The surface this nanobody covers on a gammaproteobacterial arsenate reductase takes in the edges of helices, a pair of short strand segments and the loops between them. It mixes hydrophobic side chains with exposed backbone and a good deal of acidic character.

The target sequence: MKIYFNPNCSKCRHAVAQLDENGTEYEVVRYLEDPISPAEVSDLIDMLADPLEDLVRKDQHFRDLGLVASDYLTKEAVVSLLSTHPKLMQRPIIVRDGVAAIARTPEKVEELAS

The starting nanobody, numbered sequentially along its chain: EVQLVESGGGLVQAGESLRLSCAASGSLASANAVGWYRQPPGKQREGVAAIIFNDRTLYAESVKGRFAISKANAKNTVYLQMNSLRPEDTAVYYCKVIIRSRAYWGQGTQVTVSS

Computed backbone of the complex, before any changes:
């Protein structure tokens, strides 16, 4: 099991703390420190159980770049965006058994871990 | 290589039920995940329900207790039972499967719920 992790994200820290408390084994991917390739973003999208659009954070950084959410509805557009602006990738992402999922609640972390 | 065809959509009154079907041309027994998504008019596509590894289910909060996802591997079919339908459930519904780390999508079926 892998977890795509940002140490500055409280949801990521809570997810890891929950996995540790339950004795779950996992590998941490620090995608902001060790850049992920366009191919790795593409593989995540192919395995993603959530809608593709949810992979892109539409936060203040997104708006400051002048981006429009309707431009990021295709795999190619999302790969291009997240390869150049990895801070816009939604997190944490748990990858297990050929499925990737965004895990931002304790309940979803439990469903993905157990 | 895998083709998905949704059916069972239509026009219904609020409070009624529909069952959507998604027929797959390949084996669903080897699927890593199966799911239903919807796109309401003028809105972005959203997740509805999924079956992931170990037969665990995920549901959108807005459909919990009303919708149930299932699959019949012998029929290569994914189902979405939609009960107590509301006008806000109006959308094009899509099925998706993940097989060997590749995503396949259906063409969509329209569900319209009138009040």
């Amino acid at each position: 099991m892998k977890i795509y992790f940002n140490p500055n994200c409280s949801k990521c820290r809570h997810a890891v703390a929950q996995l540790d408390e339950n004795g779950t084994e996992y590998e941490v991917v620090r995608y902001l420190e060790d850049p992920i390739s366009p191919a790795e973003v593409s593989d995540l999208i192919d395995m993603l159980a959530d809608p593709l659009e949810d992979l892109v954070r539409k936060d203040q950084h997104f708006r400051d770049l002048g981006l429009v959410a309707s431009d990021y509805l295709t795999k190619e557009a999302v790969v291009s965006l997240l390869s150049t602006h990895p801070k816009l990738m939604q997190r944490p992402i748990i990858v297990r058994d050929g499925v990737a999922a965004i895990a931002r609640t304790p309940e979803k972390v439990e469903e993905l871990a157990s | 290589e895998v083709q998905l065809v949704e059916s069972g959509g239509g026009l219904v009154q609020a409070g009624e039920s529909l069952r959507l079907s998604c027929a797959a041309s390949g084996s669903l027994a080897s699927a890593n995940a199966v799911g239903w998504y919807r796109q309401p008019p003028g809105k972005q596509r959203e997740g509805v329900a999924a079956i992931i590894f170990n037969d665990r289910t995920l549901y959108a909060e807005s459909v919990k207790g009303r919708f149930a996802i299932s699959k019949a591997n012998a029929k290569n079919t994914v189902y979405l039972q939609m009960n107590s339908l509301r006008p806000e459930d109006t959308a094009v519904y899509y099925c998706k499967v993940i097989i060997r780390s590749r995503a396949y999508w259906g063409q969509g079926t329209q569900v319209t719920v009138s009040s």

Every structure and outcome here is a computational prediction, with no experimental measurement behind it. Each candidate makes one edit to the running best, which at first is the starting design.

Problem: In the binder's CDR2, Phe53 rests against the target's Arg96, Asp97, Val99 and Leu112. Predict the consequence of Phe53 to Asn for target engagement.

Solution: Probably much weaker engagement. No reliable complex emerges. A small amide likely cannot cover the surface that the ring spans.

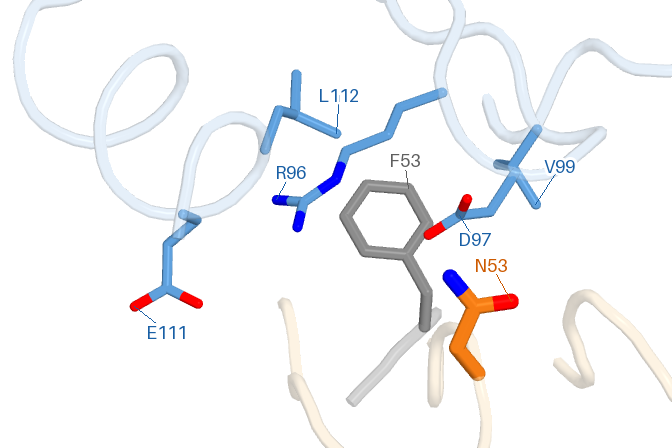
Phe53 to Asn near target Arg96, Asp97, Val99 and Leu112, with the old side chain gray, the new one orange and target residues blue. In every panel, a dashed line is a polar contact in that particular model; the description keeps to bonds found in a majority of the models.

Problem: Binder Ile52, also in CDR2, only grazes target Val99, Glu111 and Leu112. Claim: the Ile52 to Leu variant and the running best bind about equally. True or false?

Solution: False; the variant is predicted to bind far worse, and its placement is uncertain. Such light contacts don't explain this, though isoleucine's branching may help shape the loop.

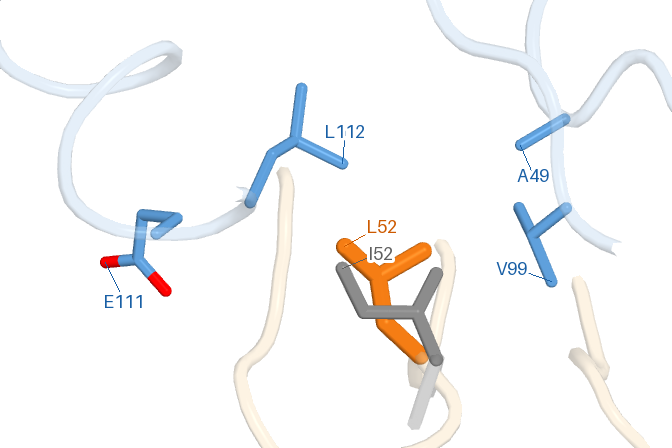
Ile52 to Leu, with target Val99, Glu111 and Leu112.

Problem: Say we engineer Phe53 to Glu, replacing the ring that lies against target Arg96, Asp97, Val99 and Leu112. Gain, loss, or no real change in binding?

Solution: A large predicted loss, with no dependable binding geometry. Pairing with Arg96 is conceivable, but a carboxylate probably sits poorly beside Asp97 and two hydrophobic side chains.

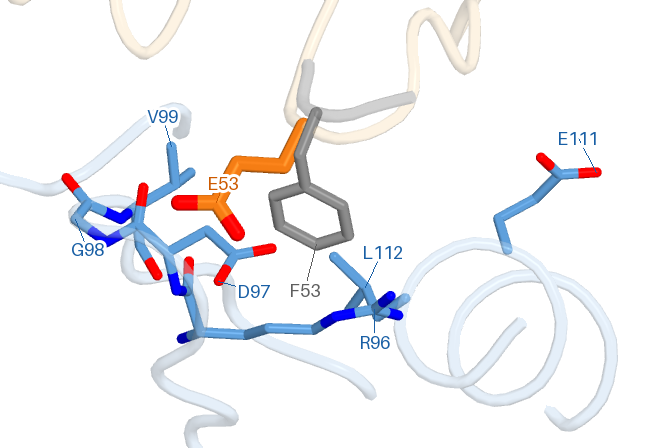
Phe53 to Glu, with target Arg96, Asp97, Val99 and Leu112.

Problem: Binder Ala103, in CDR3, just brushes target Asp46. Does Ala103 to Leu improve binding?

Solution: No, predicted binding is much worse, and the nanobody finds no convincing position. Leucine may crowd the interface or disturb CDR3, but the contacts leave the cause open.

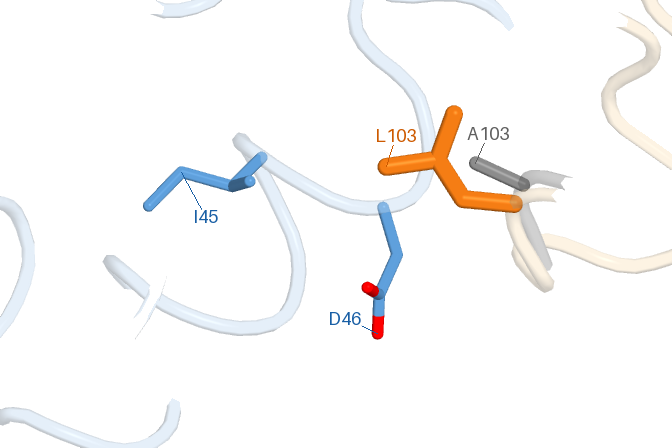
Ala103 to Leu, with target Ile45 and Asp46.

Problem: In CDR1, binder Asn32 hydrogen-bonds to the backbone of target Asp97 and lies against Gly98. In which direction does Asn32 to Glu push binding?

Solution: Sharply downward in the prediction, leaving no trustworthy complex. Glutamate lacks the amide's hydrogen-bond donor and brings negative charge toward Asp97, and either could hurt.

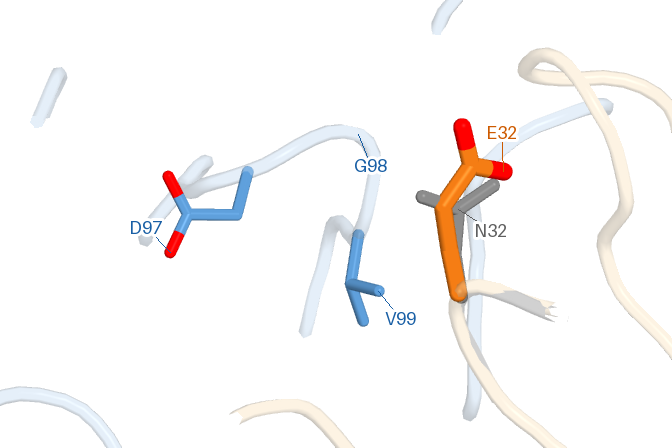
Asn32 to Glu, with target Asp97, Gly98 and Val99.

Problem: Binder Ala33, in CDR1, contacts target Val99. Would Ala33 to Val strengthen the binder's grip?

Solution: Yes, the predicted grip is far stronger, and this candidate becomes the running best. Val33 reaches both Ala49 and Val99 on the target, and binder Ile52 now settles against Val99 too. Filling out this hydrophobic cluster apparently outweighs several costs. Binder Asn32 loses its hydrogen bond and its packing with Gly98, binder Tyr37 loses target Asp50, and binder Glu61 approaches the like-charged target Glu107.

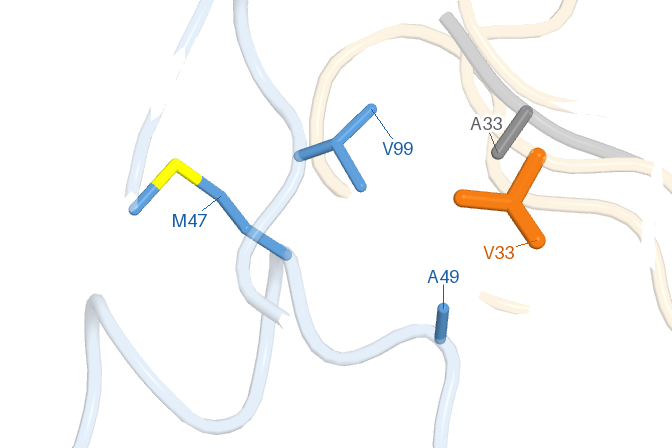
Ala33 to Val, with target Met47, Ala49 and Val99.

Problem: Binder Asn32 now only skims target Asp97, Gly98 and Val99. Predict the consequence of Asn32 to Asp for engagement.

Solution: Probably much weaker engagement. Aspartate keeps the same faint contacts and has nearly the same shape, so charge is the likely culprit. Both acids tried here may be repelled by Asp97.

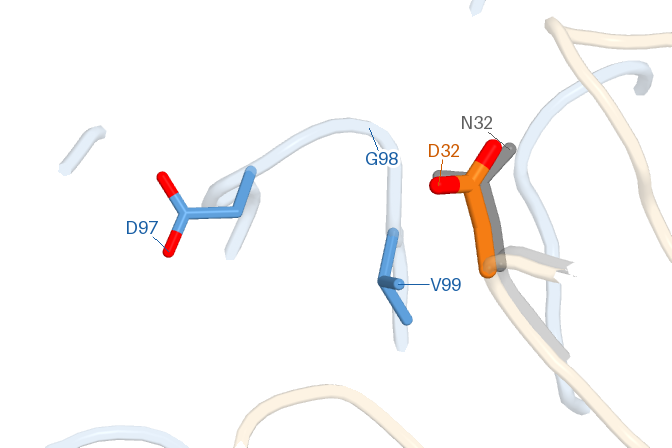
Asn32 to Asp, with target Asp97, Gly98 and Val99.

Problem: Binder Phe53 still covers target Arg96, Asp97, Val99 and Leu112. Claim: the Phe53 to Arg variant binds about as well as the running best. True or false?

Solution: False; predicted binding is far worse, with no settled arrangement. Arginine is large and could pair with Asp97, but it would also face Arg96 and is probably a poor substitute for a hydrophobic ring.

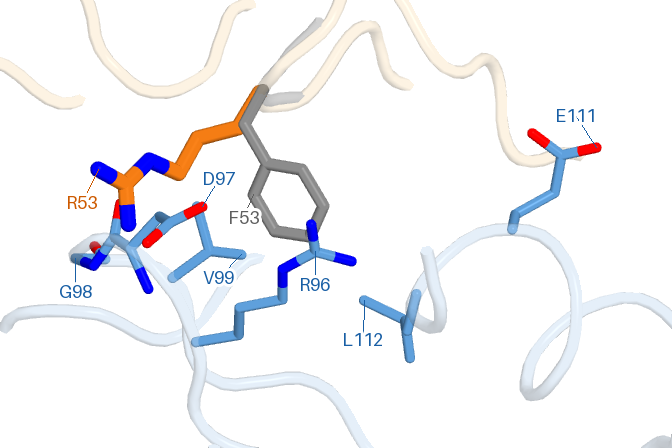
Phe53 to Arg, with target Arg96, Asp97, Val99 and Leu112.

Problem: Say we engineer Phe53 to Tyr, at that same contact with target Arg96, Asp97, Val99 and Leu112. Gain, loss, or no real change?

Solution: A predicted gain, and the edit joins Val33 in the running best. Tyrosine keeps all four contacts and adds a hydrogen bond to the backbone of Leu112. The ring seems to preserve the fit while the hydroxyl supplies an extra anchor.

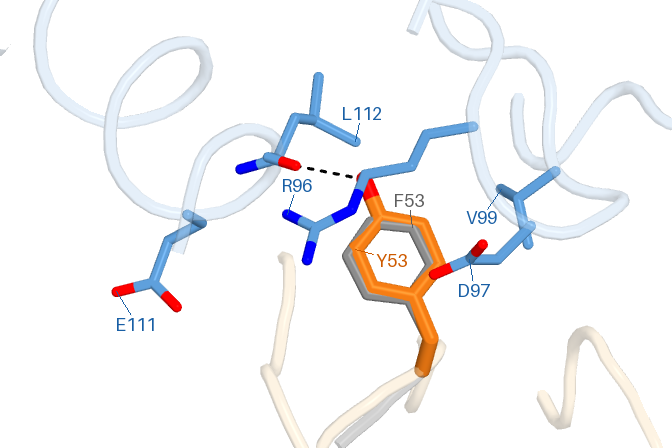
Phe53 to Tyr, with target Arg96, Asp97, Val99 and Leu112.

Problem: Binder Asn54, in CDR2, hydrogen-bonds to the backbone of Ser114, the target's last residue. Does Asn54 to Arg improve binding?

Solution: No, it makes modelled binding much worse. Arginine loses the hydrogen bond and hardly meets Ser114. Its long side chain may be ill suited to so close a partner, or may unsettle the loop.

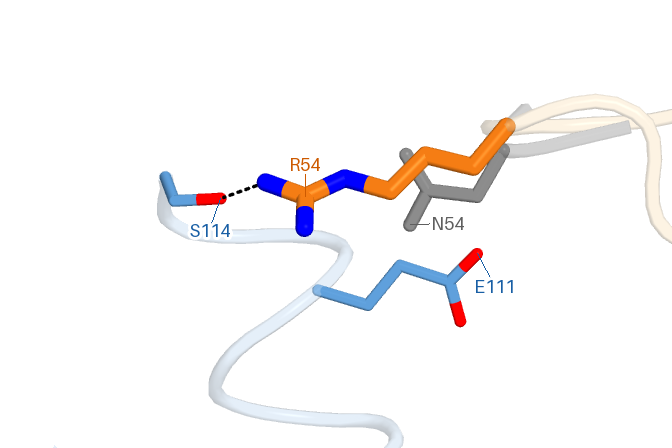
Asn54 to Arg, with target Glu111 and Ser114.

Problem: Binder Ser101, in CDR3, makes only glancing contact with target Asp46 and Met47. In which direction does Ser101 to Asn push binding?

Solution: Nowhere; predicted binding stays about level, and serine remains. Asparagine lightly touches the same pair plus target Gly98, while binder Asn32 gains a hydrogen bond to the Gly98 backbone. A short, neutral replacement seems to add too little to matter.

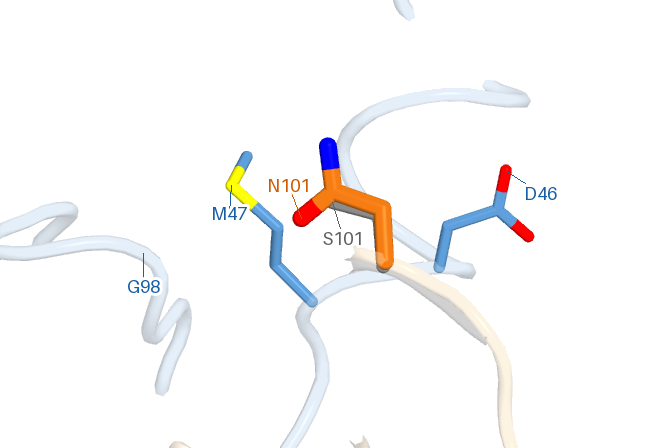
Ser101 to Asn, with target Asp46, Met47 and Gly98.

Problem: Binder Val33 nestles against target Ala49 and Val99. Would Val33 to Leu strengthen the grip?

Solution: No, it weakens the predicted grip. Leucine keeps both partners, but Tyr37, in the binder's framework, loses its packing with target Pro51. The extra bulk may nudge the surfaces apart, suggesting that valine already fills the space.

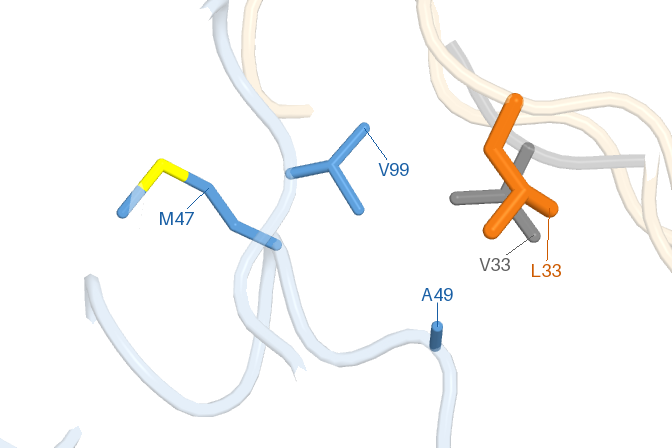
Val33 to Leu, with target Met47, Ala49 and Val99.

Problem: Binder Arg56, in CDR2, leans against target Ser114. Predict the consequence of Arg56 to Val for engagement.

Solution: Probably much weaker engagement, since no credible complex forms. A short, greasy side chain likely has little to offer the polar end of the target chain.

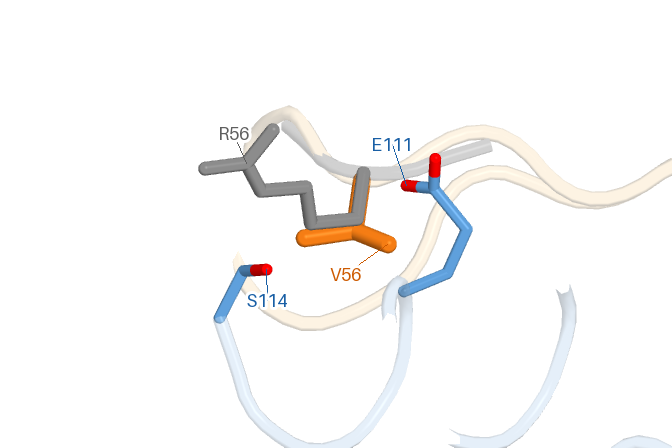
Arg56 to Val, with target Glu111 and Ser114.

Problem: Binder Arg56 still has target Ser114 as its partner. Claim: the Arg56 to Asn variant and the running best bind about equally. True or false?

Solution: True, about equally in the prediction, so arginine stays. Asparagine hydrogen-bonds to the backbone of target Glu111 and Ser114, which may make up for the lost packing. A positive charge appears dispensable here.

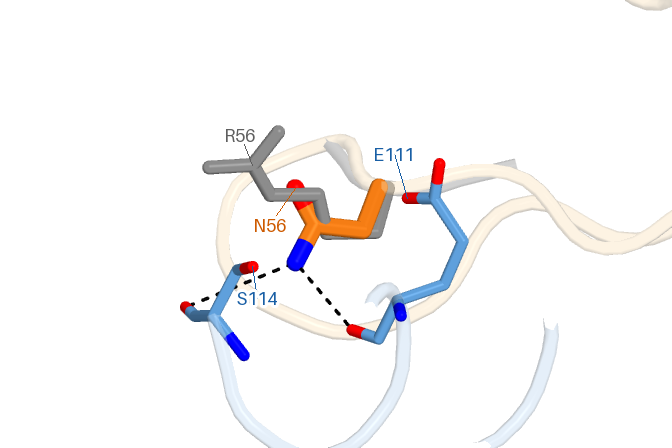
Arg56 to Asn, with target Glu111 and Ser114.

Problem: Say we engineer Ser101 to Lys, where the binder's serine scarcely reaches target Asp46 and Met47. Gain, loss, or no real change?

Solution: A predicted gain, carried forward alongside Val33 and Tyr53. Lysine forms a salt bridge with target Asp43 and lies along Asp46 and Met47. It probably suits this acidic helix because it has the reach and charge that serine and asparagine lack.

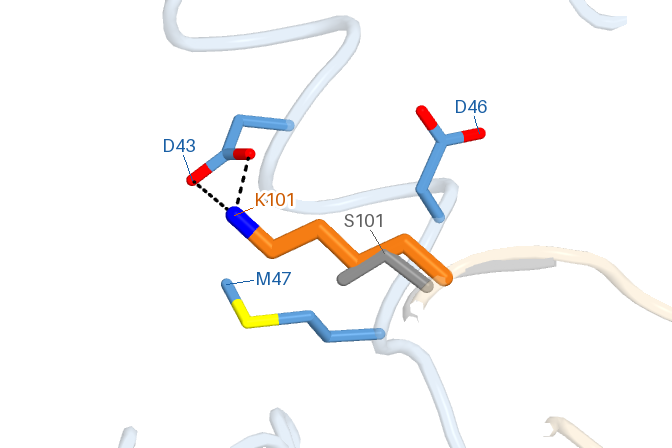
Ser101 to Lys, with target Asp43, Asp46 and Met47.

Problem: Binder Arg56 continues to rest against target Ser114. Does Arg56 to Glu improve binding?

Solution: No, computed binding is far worse and the docking becomes uncertain. Since neutral asparagine is tolerated, losing the positive charge is unlikely to be the whole cause. Glutamate may be repelled by target Glu111 and the end of the chain.

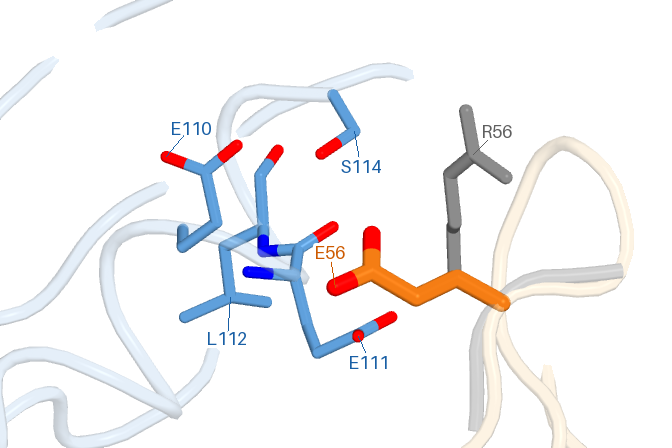
Arg56 to Glu, with target Glu110, Glu111 and Ser114.

Problem: Binder Tyr53 contacts target Arg96, Asp97, Val99 and Leu112, and hydrogen-bonds to the Leu112 backbone. In which direction does Tyr53 to Lys push binding?

Solution: Steeply downward, by prediction, with no well-defined complex. Lysine can donate hydrogen bonds, but its slender, charged chain presumably cannot replace the ring's broad face.

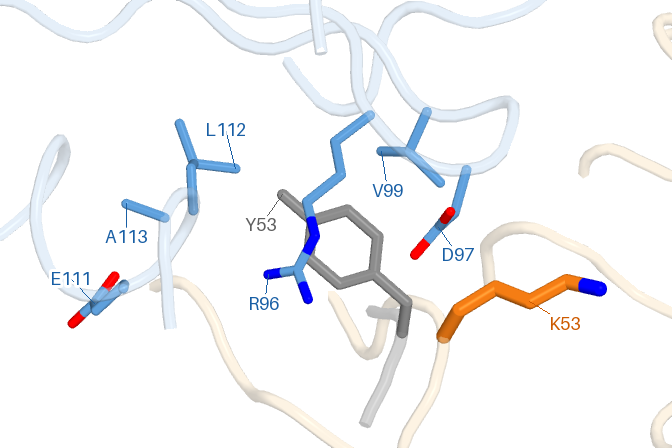
Tyr53 to Lys, with target Arg96, Asp97, Val99 and Leu112.

Problem: Binder Tyr53 retains those four target contacts and its bond to the Leu112 backbone. Would Tyr53 to Asp strengthen the grip?

Solution: No, the expected grip is far weaker, and the nanobody cannot be placed reliably. Both acids, both bases and an amide all fare badly here, which points to the aromatic ring as the feature that matters.

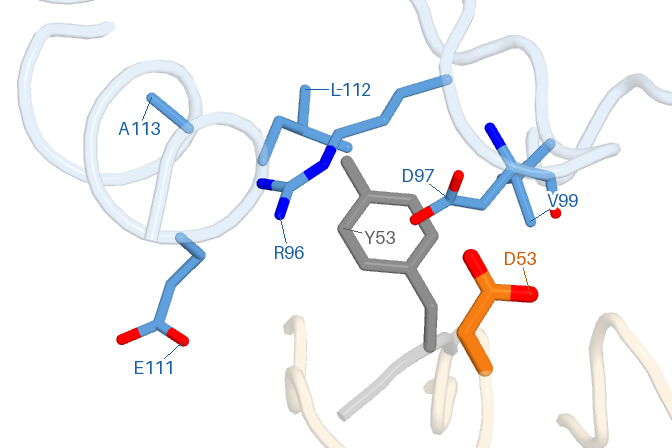
Tyr53 to Asp, with target Arg96, Asp97, Val99 and Leu112.

Problem: Binder Val33 sits against target Ala49 and Val99. Predict the consequence of Val33 to Ser for engagement.

Solution: Probably much weaker engagement. Serine only grazes those two residues. Binder Ile52 loses target Val99, and binder Lys101 loses both its salt bridge to Asp43 and its packing with Asp46. Binder Tyr37 and Asn54 regain target Asp50 and the Ser114 backbone respectively, apparently too little to compensate. A small polar group seems to leave the hydrophobic cluster underfilled, loosening contacts well beyond it.

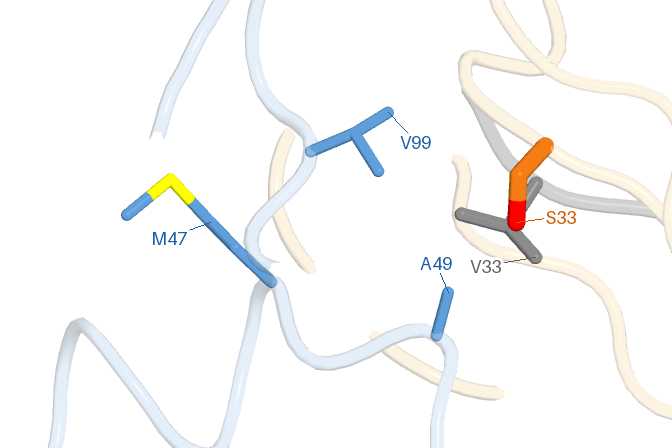
Val33 to Ser, with target Met47, Ala49 and Val99.

The best design overall carries Ala33 to Val, Phe53 to Tyr and Ser101 to Lys. It is predicted to bind far better than the start, with a confidently modelled interface.

Its sequence: EVQLVESGGGLVQAGESLRLSCAASGSLASANVVGWYRQPPGKQREGVAAIIYNDRTLYAESVKGRFAISKANAKNTVYLQMNSLRPEDTAVYYCKVIIRKRAYWGQGTQVTVSS

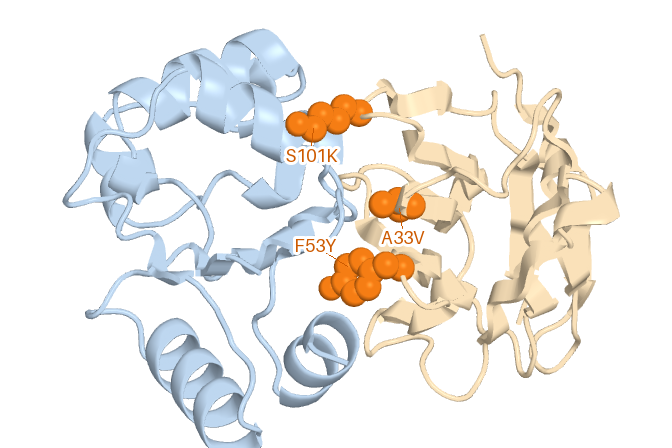
The whole final complex, with the target pale blue, the binder pale orange and the side chains that differ from the start as orange spheres.

So what does this target want? The predictions favor a snug hydrophobic core around its Ala49, Val99 and Leu112. At binder position 33 that means valine, which outperforms the smaller alanine, the bulkier leucine and the polar serine. Position 52 does better with isoleucine than leucine. Position 53 calls for an aromatic ring, preferably tyrosine with its backbone hydrogen bond.

Around that core, the predictions favor polar groups matched to their neighbors. Lysine at binder position 101 reaches the target's acidic helix. Asparagine is preferred at 54, and at 32, where it again bonds to the target's Asp97 backbone in the final model. Position 56 accepts arginine or asparagine.

Several unedited binder residues also support the modelled interface, though their individual importance is untested. Tyr37 and Lys96 hydrogen-bond to the backbone of target Ala49 and Leu48 respectively, and Arg45 forms a salt bridge with target Glu53. Binder Leu58 lies against the target's last helix, and binder Ile98 against its Met47.

The changes to avoid, as far as these predictions go, are acids at binder positions 32 and 56, trading the ring at 53 for a charged or small polar side chain, arginine at 54, valine at 56 and leucine at 103.